# Mutating a minibinder against a Coprobacillaceae phage protein

The target is a phage protein from Coprobacillaceae, possibly a single domain of it.

Target sequence: MELTINNQVYEFKAGIGFLRDANKRIQQKIEGTDRVKDVGLQYLIAGIIDGEIEDLIDTLDLMNKGCAPRLTKKQIENYIEEVEDIDKLFDEVLGFLKNANVSKRITKDLLRRVEEARKNQ

Starting binder: QNLEEDPLVSAKLILMLINVVEDLGSDDPDEIVRELREYIRENVEDGEEFSIEFLYKLYREMKQ

All structures here are computed rather than measured, as is every verdict on whether a mutation strengthens, weakens or maintains binding.

## Mutant 1: isoleucine for Leu3, valine for Ile18, leucine for Ile52

The binder's Leu3 (loop), Ile18 (helix 1) and Ile52 (helix 3) touch the target's Asp50, Arg113 and Gln28, respectively. With isoleucine, valine and leucine in their places, the mutant ranks level with the starting design, which remains the parent sequence. Val18 still meets Arg113, while the other two lose steady contact, suggesting that their original contacts matter little.

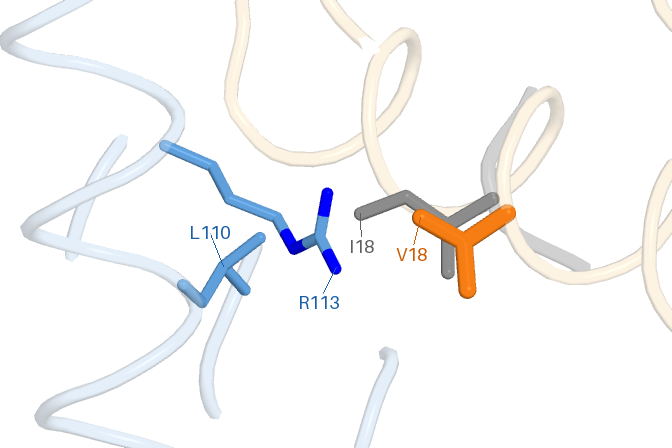
Valine in place of Ile18 near the target's Leu110 and Arg113, with the old side chain gray, the new one orange and target residues blue. Dashes in these pictures mark polar contacts in a single prediction; the text counts only contacts that most of the models share.

## Mutant 2: arginine for Leu15

Arginine goes in place of Leu15, which rests against the target's Gln42 and Tyr43 from helix 1. The mutant ranks far lower and is dropped. No reliable binding arrangement emerges, probably because a long, charged side chain fits poorly against this uncharged patch.

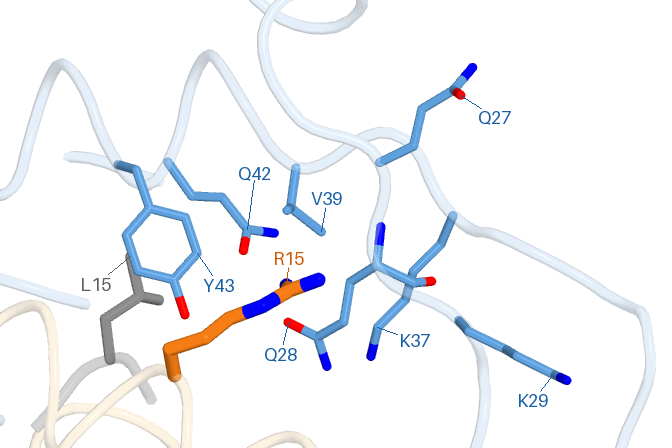
Arginine in place of Leu15, overlaid on the earlier pose, near the target's Gln42 and Tyr43.

## Mutant 3: aspartate for Leu3, lysine for Arg37, phenylalanine for Tyr56

Aspartate replaces Leu3, beside the target's Asp50; lysine replaces Arg37 of helix 2, against the target's Ala117; and phenylalanine replaces Tyr56 of helix 3, against the target's Glu31. The combination is computed to be unfavorable and is discarded. Asp3 has no stable partner, Lys37 only grazes the target's Ala117 and Gln121, and Phe56 hardly reaches Glu31. Any of these weakened contacts could be responsible.

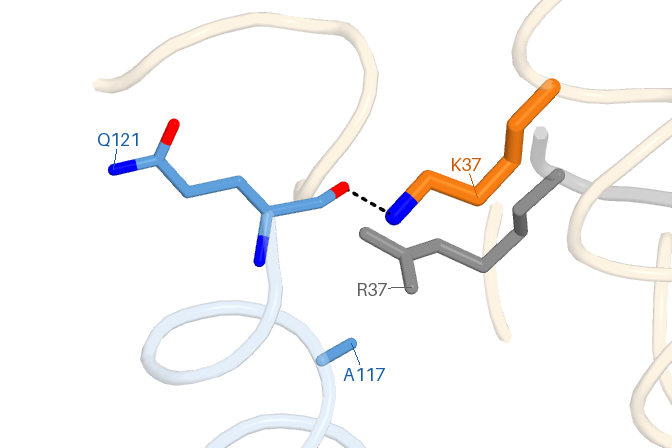
Lysine in place of Arg37, with the target's Ala117 and Gln121.

## Mutant 4: tyrosine for Leu3

This mutant has only tyrosine in place of Leu3, the loop residue touching the target's Asp50. Predicted binding is essentially unchanged, so the parent sequence stays. The ring finds no lasting contact, further evidence that this position is peripheral.

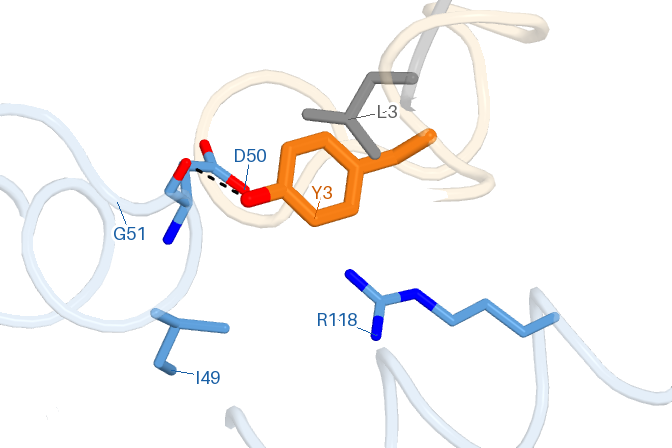
Tyrosine in place of Leu3, near the target's Ile49, Asp50 and Arg118.

## Mutant 5: glutamine for Ile14, proline for Leu15, arginine for Met16

In helix 1, Ile14 contacts the target's Val114 and Ala117, Leu15 its Gln42 and Tyr43, and Met16 its Tyr43. Putting glutamine, proline and arginine in their places is predicted to diminish binding sharply, and the mutant is rejected. Its placement on the target is uncertain. Proline may disrupt the helix while the polar replacements spoil a hydrophobic face, but these effects cannot be separated.

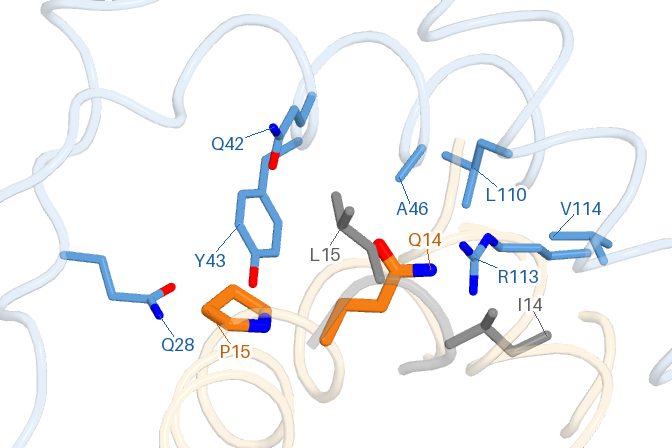
Proline in place of Leu15 and glutamine in place of Ile14, overlaid on the earlier pose, near the target's Tyr43 and Val114.

## Mutant 6: glutamate for Asp23

Glutamate goes in place of Asp23, a helix 1 residue that forms a salt bridge with the target's Lys37. The ranking holds steady, and the mutation is not adopted. The longer side chain instead touches the target's Ile30 and hydrogen-bonds to its Glu31 backbone. Elsewhere, the binder's Glu22 gains a salt bridge and its Arg60 loses one, so the exchanges may cancel.

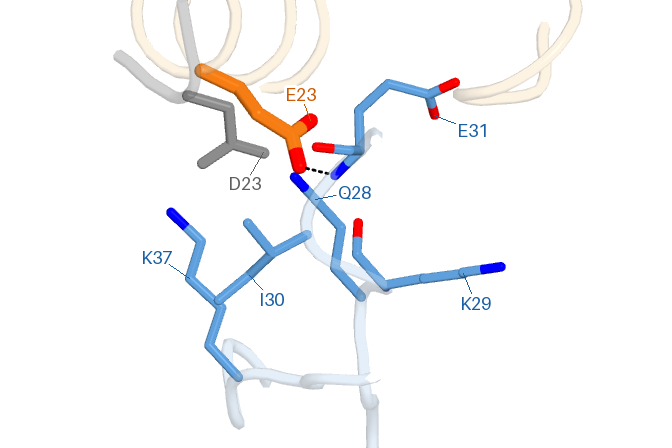
Glutamate in place of Asp23, with the target's Ile30, Glu31 and Lys37.

## Mutant 7: alanine for Leu15

With alanine in place of Leu15, against the target's Gln42 and Tyr43, the mutant is computed to be neutral, and the parent sequence stands. Even a methyl group reaches both residues. Given the arginine result, this site apparently tolerates a smaller nonpolar side chain much better than a long, charged one.

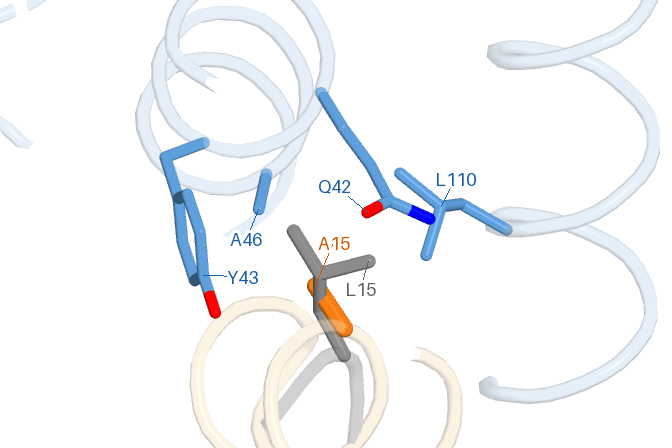
Alanine in place of Leu15, with the target's Gln42, Tyr43, Ala46 and Leu110.

## Mutant 8: arginine for Tyr56

Arginine goes in place of Tyr56, which leans on the target's Glu31. The mutation is predicted to boost binding, and this mutant becomes the parent sequence. Arg56 keeps that contact, adds a salt bridge to Glu31 and hydrogen-bonds to the backbone of the target's Lys29. Its positive guanidinium group likely suits the site because it can serve a carboxylate and a backbone carbonyl together.

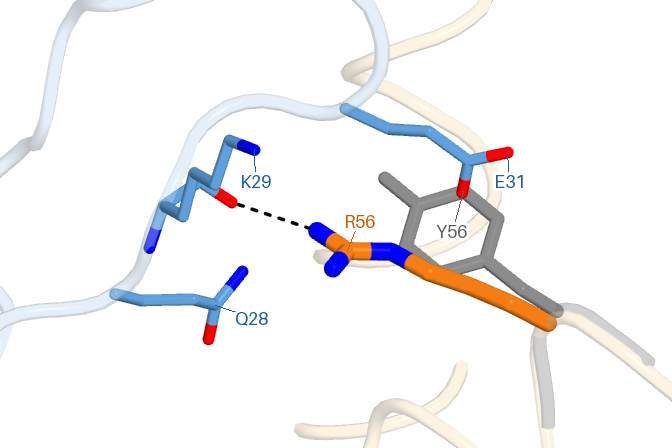
Arginine in place of Tyr56, with the target's Gln28, Lys29 and Glu31.

## Mutant 9: proline for Glu49

The binder's Glu49 sits in a loop without persistent target contact. Proline in its place leaves the ranking about where it was and is not kept. Pro49 also stays clear of the target, which probably explains the tolerance.

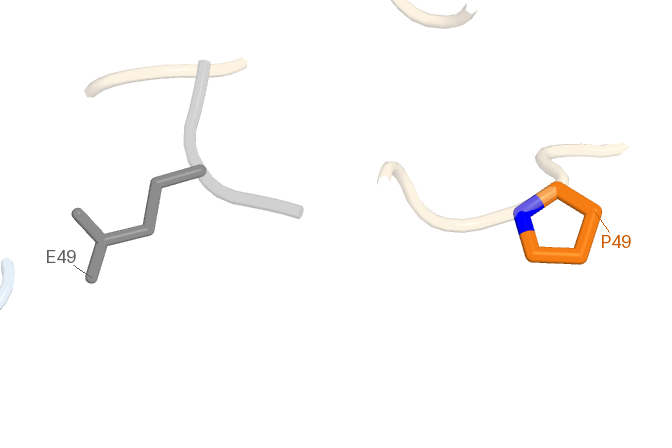
Proline in place of Glu49, with the old binder overlaid on the new pose and no target residue close enough to draw.

## Mutant 10: lysine for Ser10

Lysine goes in place of Ser10, a loop residue just before helix 1 that brushes the target's Asp50. The mutant ranks much lower and is abandoned. No dependable complex is modelled, despite the opposite charges. Serine's slight contact does not explain this; lysine may be too bulky, or serine may help cap the helix.

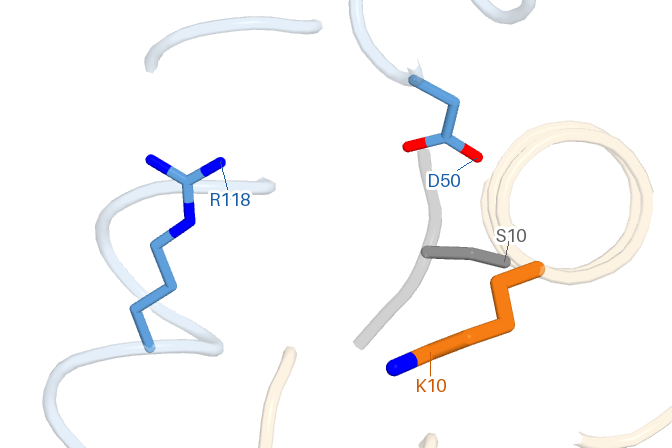
Lysine in place of Ser10, with the target's Asp50 and Arg118.

## Mutant 11: threonine for Lys12

Lys12, in helix 1, touches the target's Tyr43 and hydrogen-bonds through its backbone to the target's Asp50. Threonine in its place has no appreciable effect on predicted binding, so the parent sequence is retained. Thr12 preserves both contacts and adds a side-chain hydrogen bond to Asp50. A positive charge seems dispensable here.

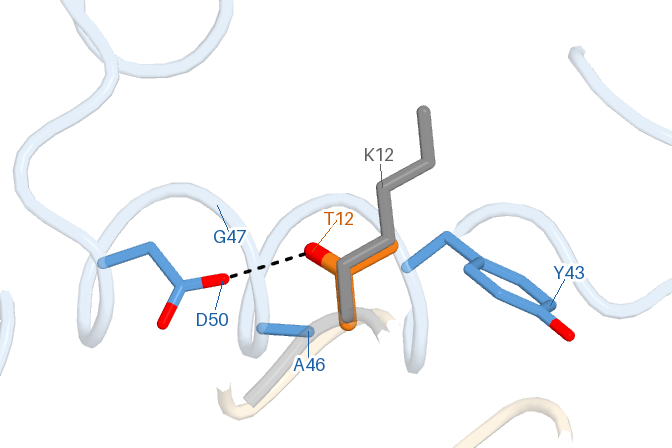
Threonine in place of Lys12, with the target's Tyr43, Ala46 and Asp50.

## Mutant 12: leucine for Asn19

Leucine goes in place of Asn19, which hydrogen-bonds from helix 1 to the target's Gln42 and Tyr43. This mutant ranks higher and takes over as the parent sequence, carrying Arg56 with it. Leu19 nestles against the target's Val39 and Tyr43, and its backbone bonds to the target's Lys37. Covering these hydrophobic surfaces is probably worth more than asparagine's hydrogen bonds, which must compete with water.

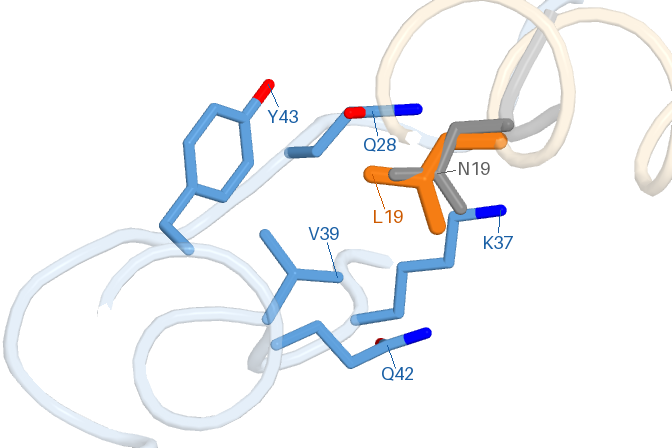
Leucine in place of Asn19, with the target's Lys37, Val39, Gln42 and Tyr43.

## Mutant 13: aspartate for Gln1, arginine for Lys12, glutamine for Arg56

Aspartate replaces the binder's Gln1, which has no steady partner; arginine replaces Lys12, whose backbone bonds to the target's Asp50; and glutamine replaces Arg56, which engages the target's Lys29 and Glu31. The set is computed to be unfavorable and goes no further. Asp1 remains free, and Arg12 keeps the backbone bond while touching the target's Tyr43. Gln56 loses hold of the target, making it the likeliest cause, though it is not tested alone.

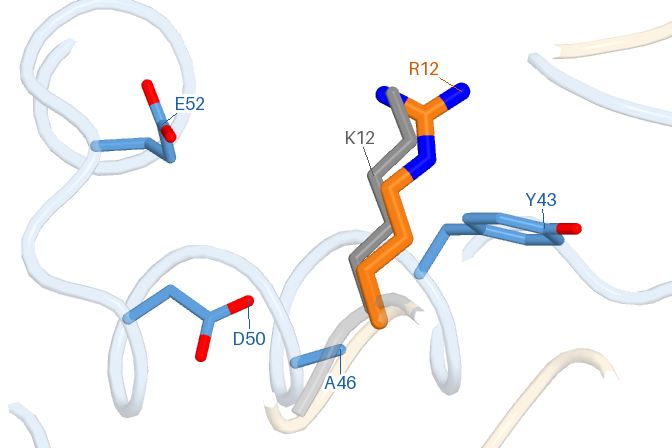
Arginine in place of Lys12, with the target's Tyr43, Asp50 and Glu52.

## Mutant 14: glutamate for Asp23, alongside Leu19 and Arg56

In this parent sequence, Asp23 touches the target's Ile30 and pairs with its Lys37. Glutamate in its place again ranks about the same and is set aside. Glu23 hydrogen-bonds to the target's Gln28 but approaches its negatively charged Glu31, which may offset any benefit.

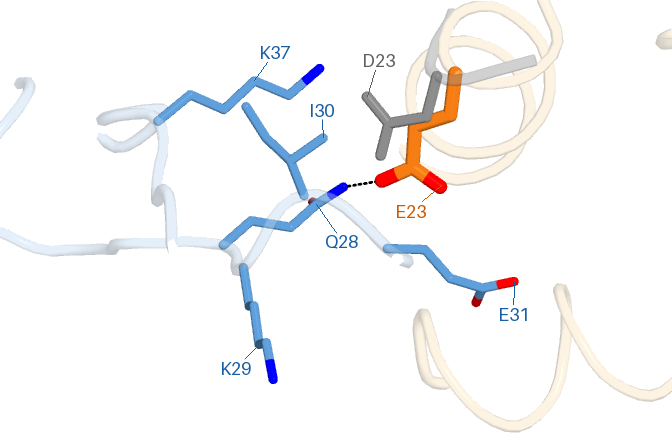
Glutamate in place of Asp23, with the target's Gln28, Glu31 and Lys37.

## Mutant 15: lysine for Arg56

Lysine goes in place of Arg56, which contacts the target's Glu31 and Lys29 backbone. The swap is predicted to diminish binding, so arginine stays. Lys56 retains the salt bridge but loses the backbone hydrogen bond and the close fit against Glu31. Charge alone appears insufficient, although the binder's Asp23 also loses its salt bridge to the target's Lys37.

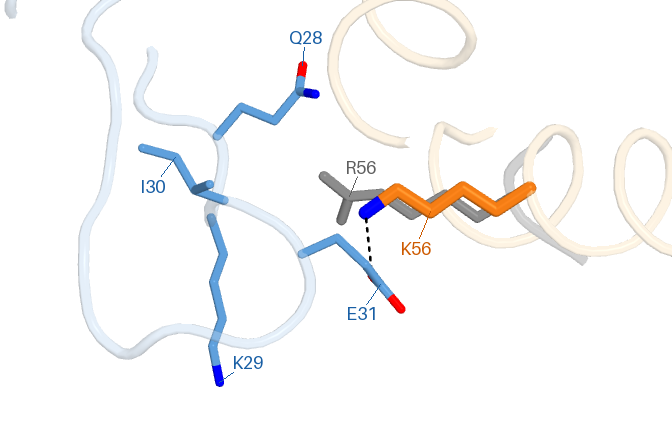
Lysine in place of Arg56, with the target's Lys29 and Glu31.

## Mutant 16: tyrosine for Ile18, glutamate for Asp23, isoleucine for Arg37

The binder's Ile18 touches the target's Arg113, its Asp23 the target's Ile30 and Lys37, and its Arg37 the target's Ala117. With tyrosine, glutamate and isoleucine in their places, the mutant is computed to be favorable, and all three mutations are kept.

Tyr18 lies against Arg113, where an aromatic ring could offer a cation–π interaction. Glu23 bonds to the backbone of the target's Glu31, near its like charge, and Ile37 only skims Ala117 and Gln121. The binder's Glu22 gains a salt bridge to Arg113. Glu23 alone was neutral, which points toward the other mutations or the combination, without singling one out.

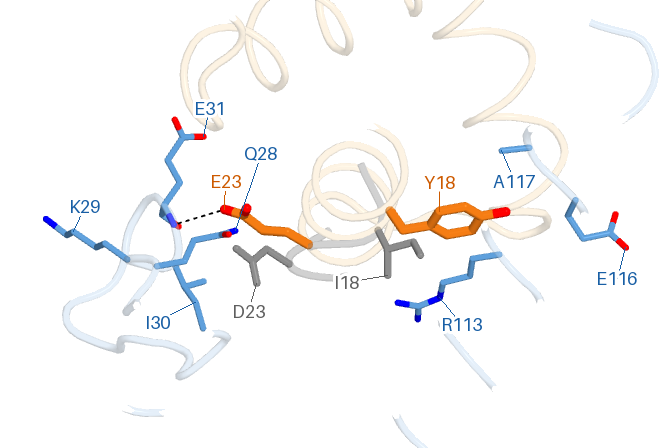
Glutamate in place of Asp23 and tyrosine in place of Ile18, with the target's Glu31 and Arg113.

## What this target wants from a binder

Mutant 16 is the best design overall and ranks far higher than the start, with a confidently predicted interface. It carries Tyr18, Leu19, Glu23, Ile37 and Arg56.

Final binder: QNLEEDPLVSAKLILMLYLVVEELGSDDPDEIVRELIEYIRENVEDGEEFSIEFLRKLYREMKQ

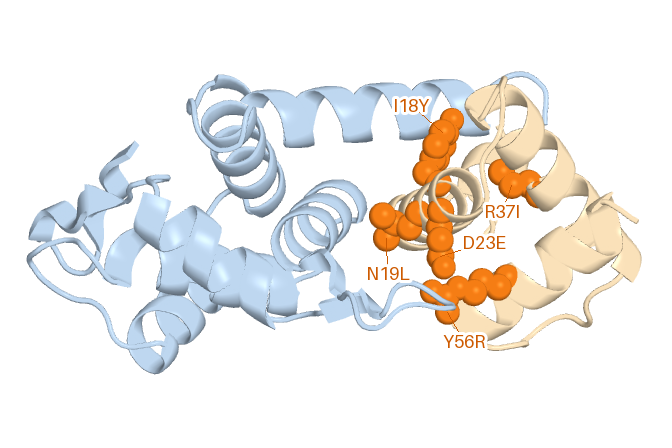
The final complex, with the target pale blue, the binder pale orange and side chains that differ from the start as orange spheres.

The predictions favor a largely nonpolar face on binder helix 1. Ala11 meets the target's Ala46 and Ile49, Ile14 its Val114 and Ala117, and Leu15, Met16 and Leu19 gather around its Tyr43. Position 19 prefers leucine to asparagine, while position 15 accepts leucine or alanine. Tyrosine at 18 is compatible with the target's Arg113, though its own contribution is unproven.

Polar contacts surround this face. The backbones of binder residues 11 and 12 bond to the target's Asp50, and the binder's Glu22, Asp30, Arg34 and Arg60 pair with the target's Arg113, Arg112, Glu116 and Glu31, respectively. At binder position 56, arginine, which reaches both Glu31 and the Lys29 backbone, is favored over tyrosine or lysine.

Binder positions 3, 12, 23 and 49 tolerate the single mutations tried. The predictions argue against lysine at 10, arginine at 15, and combining proline with polar replacements across positions 14 to 16.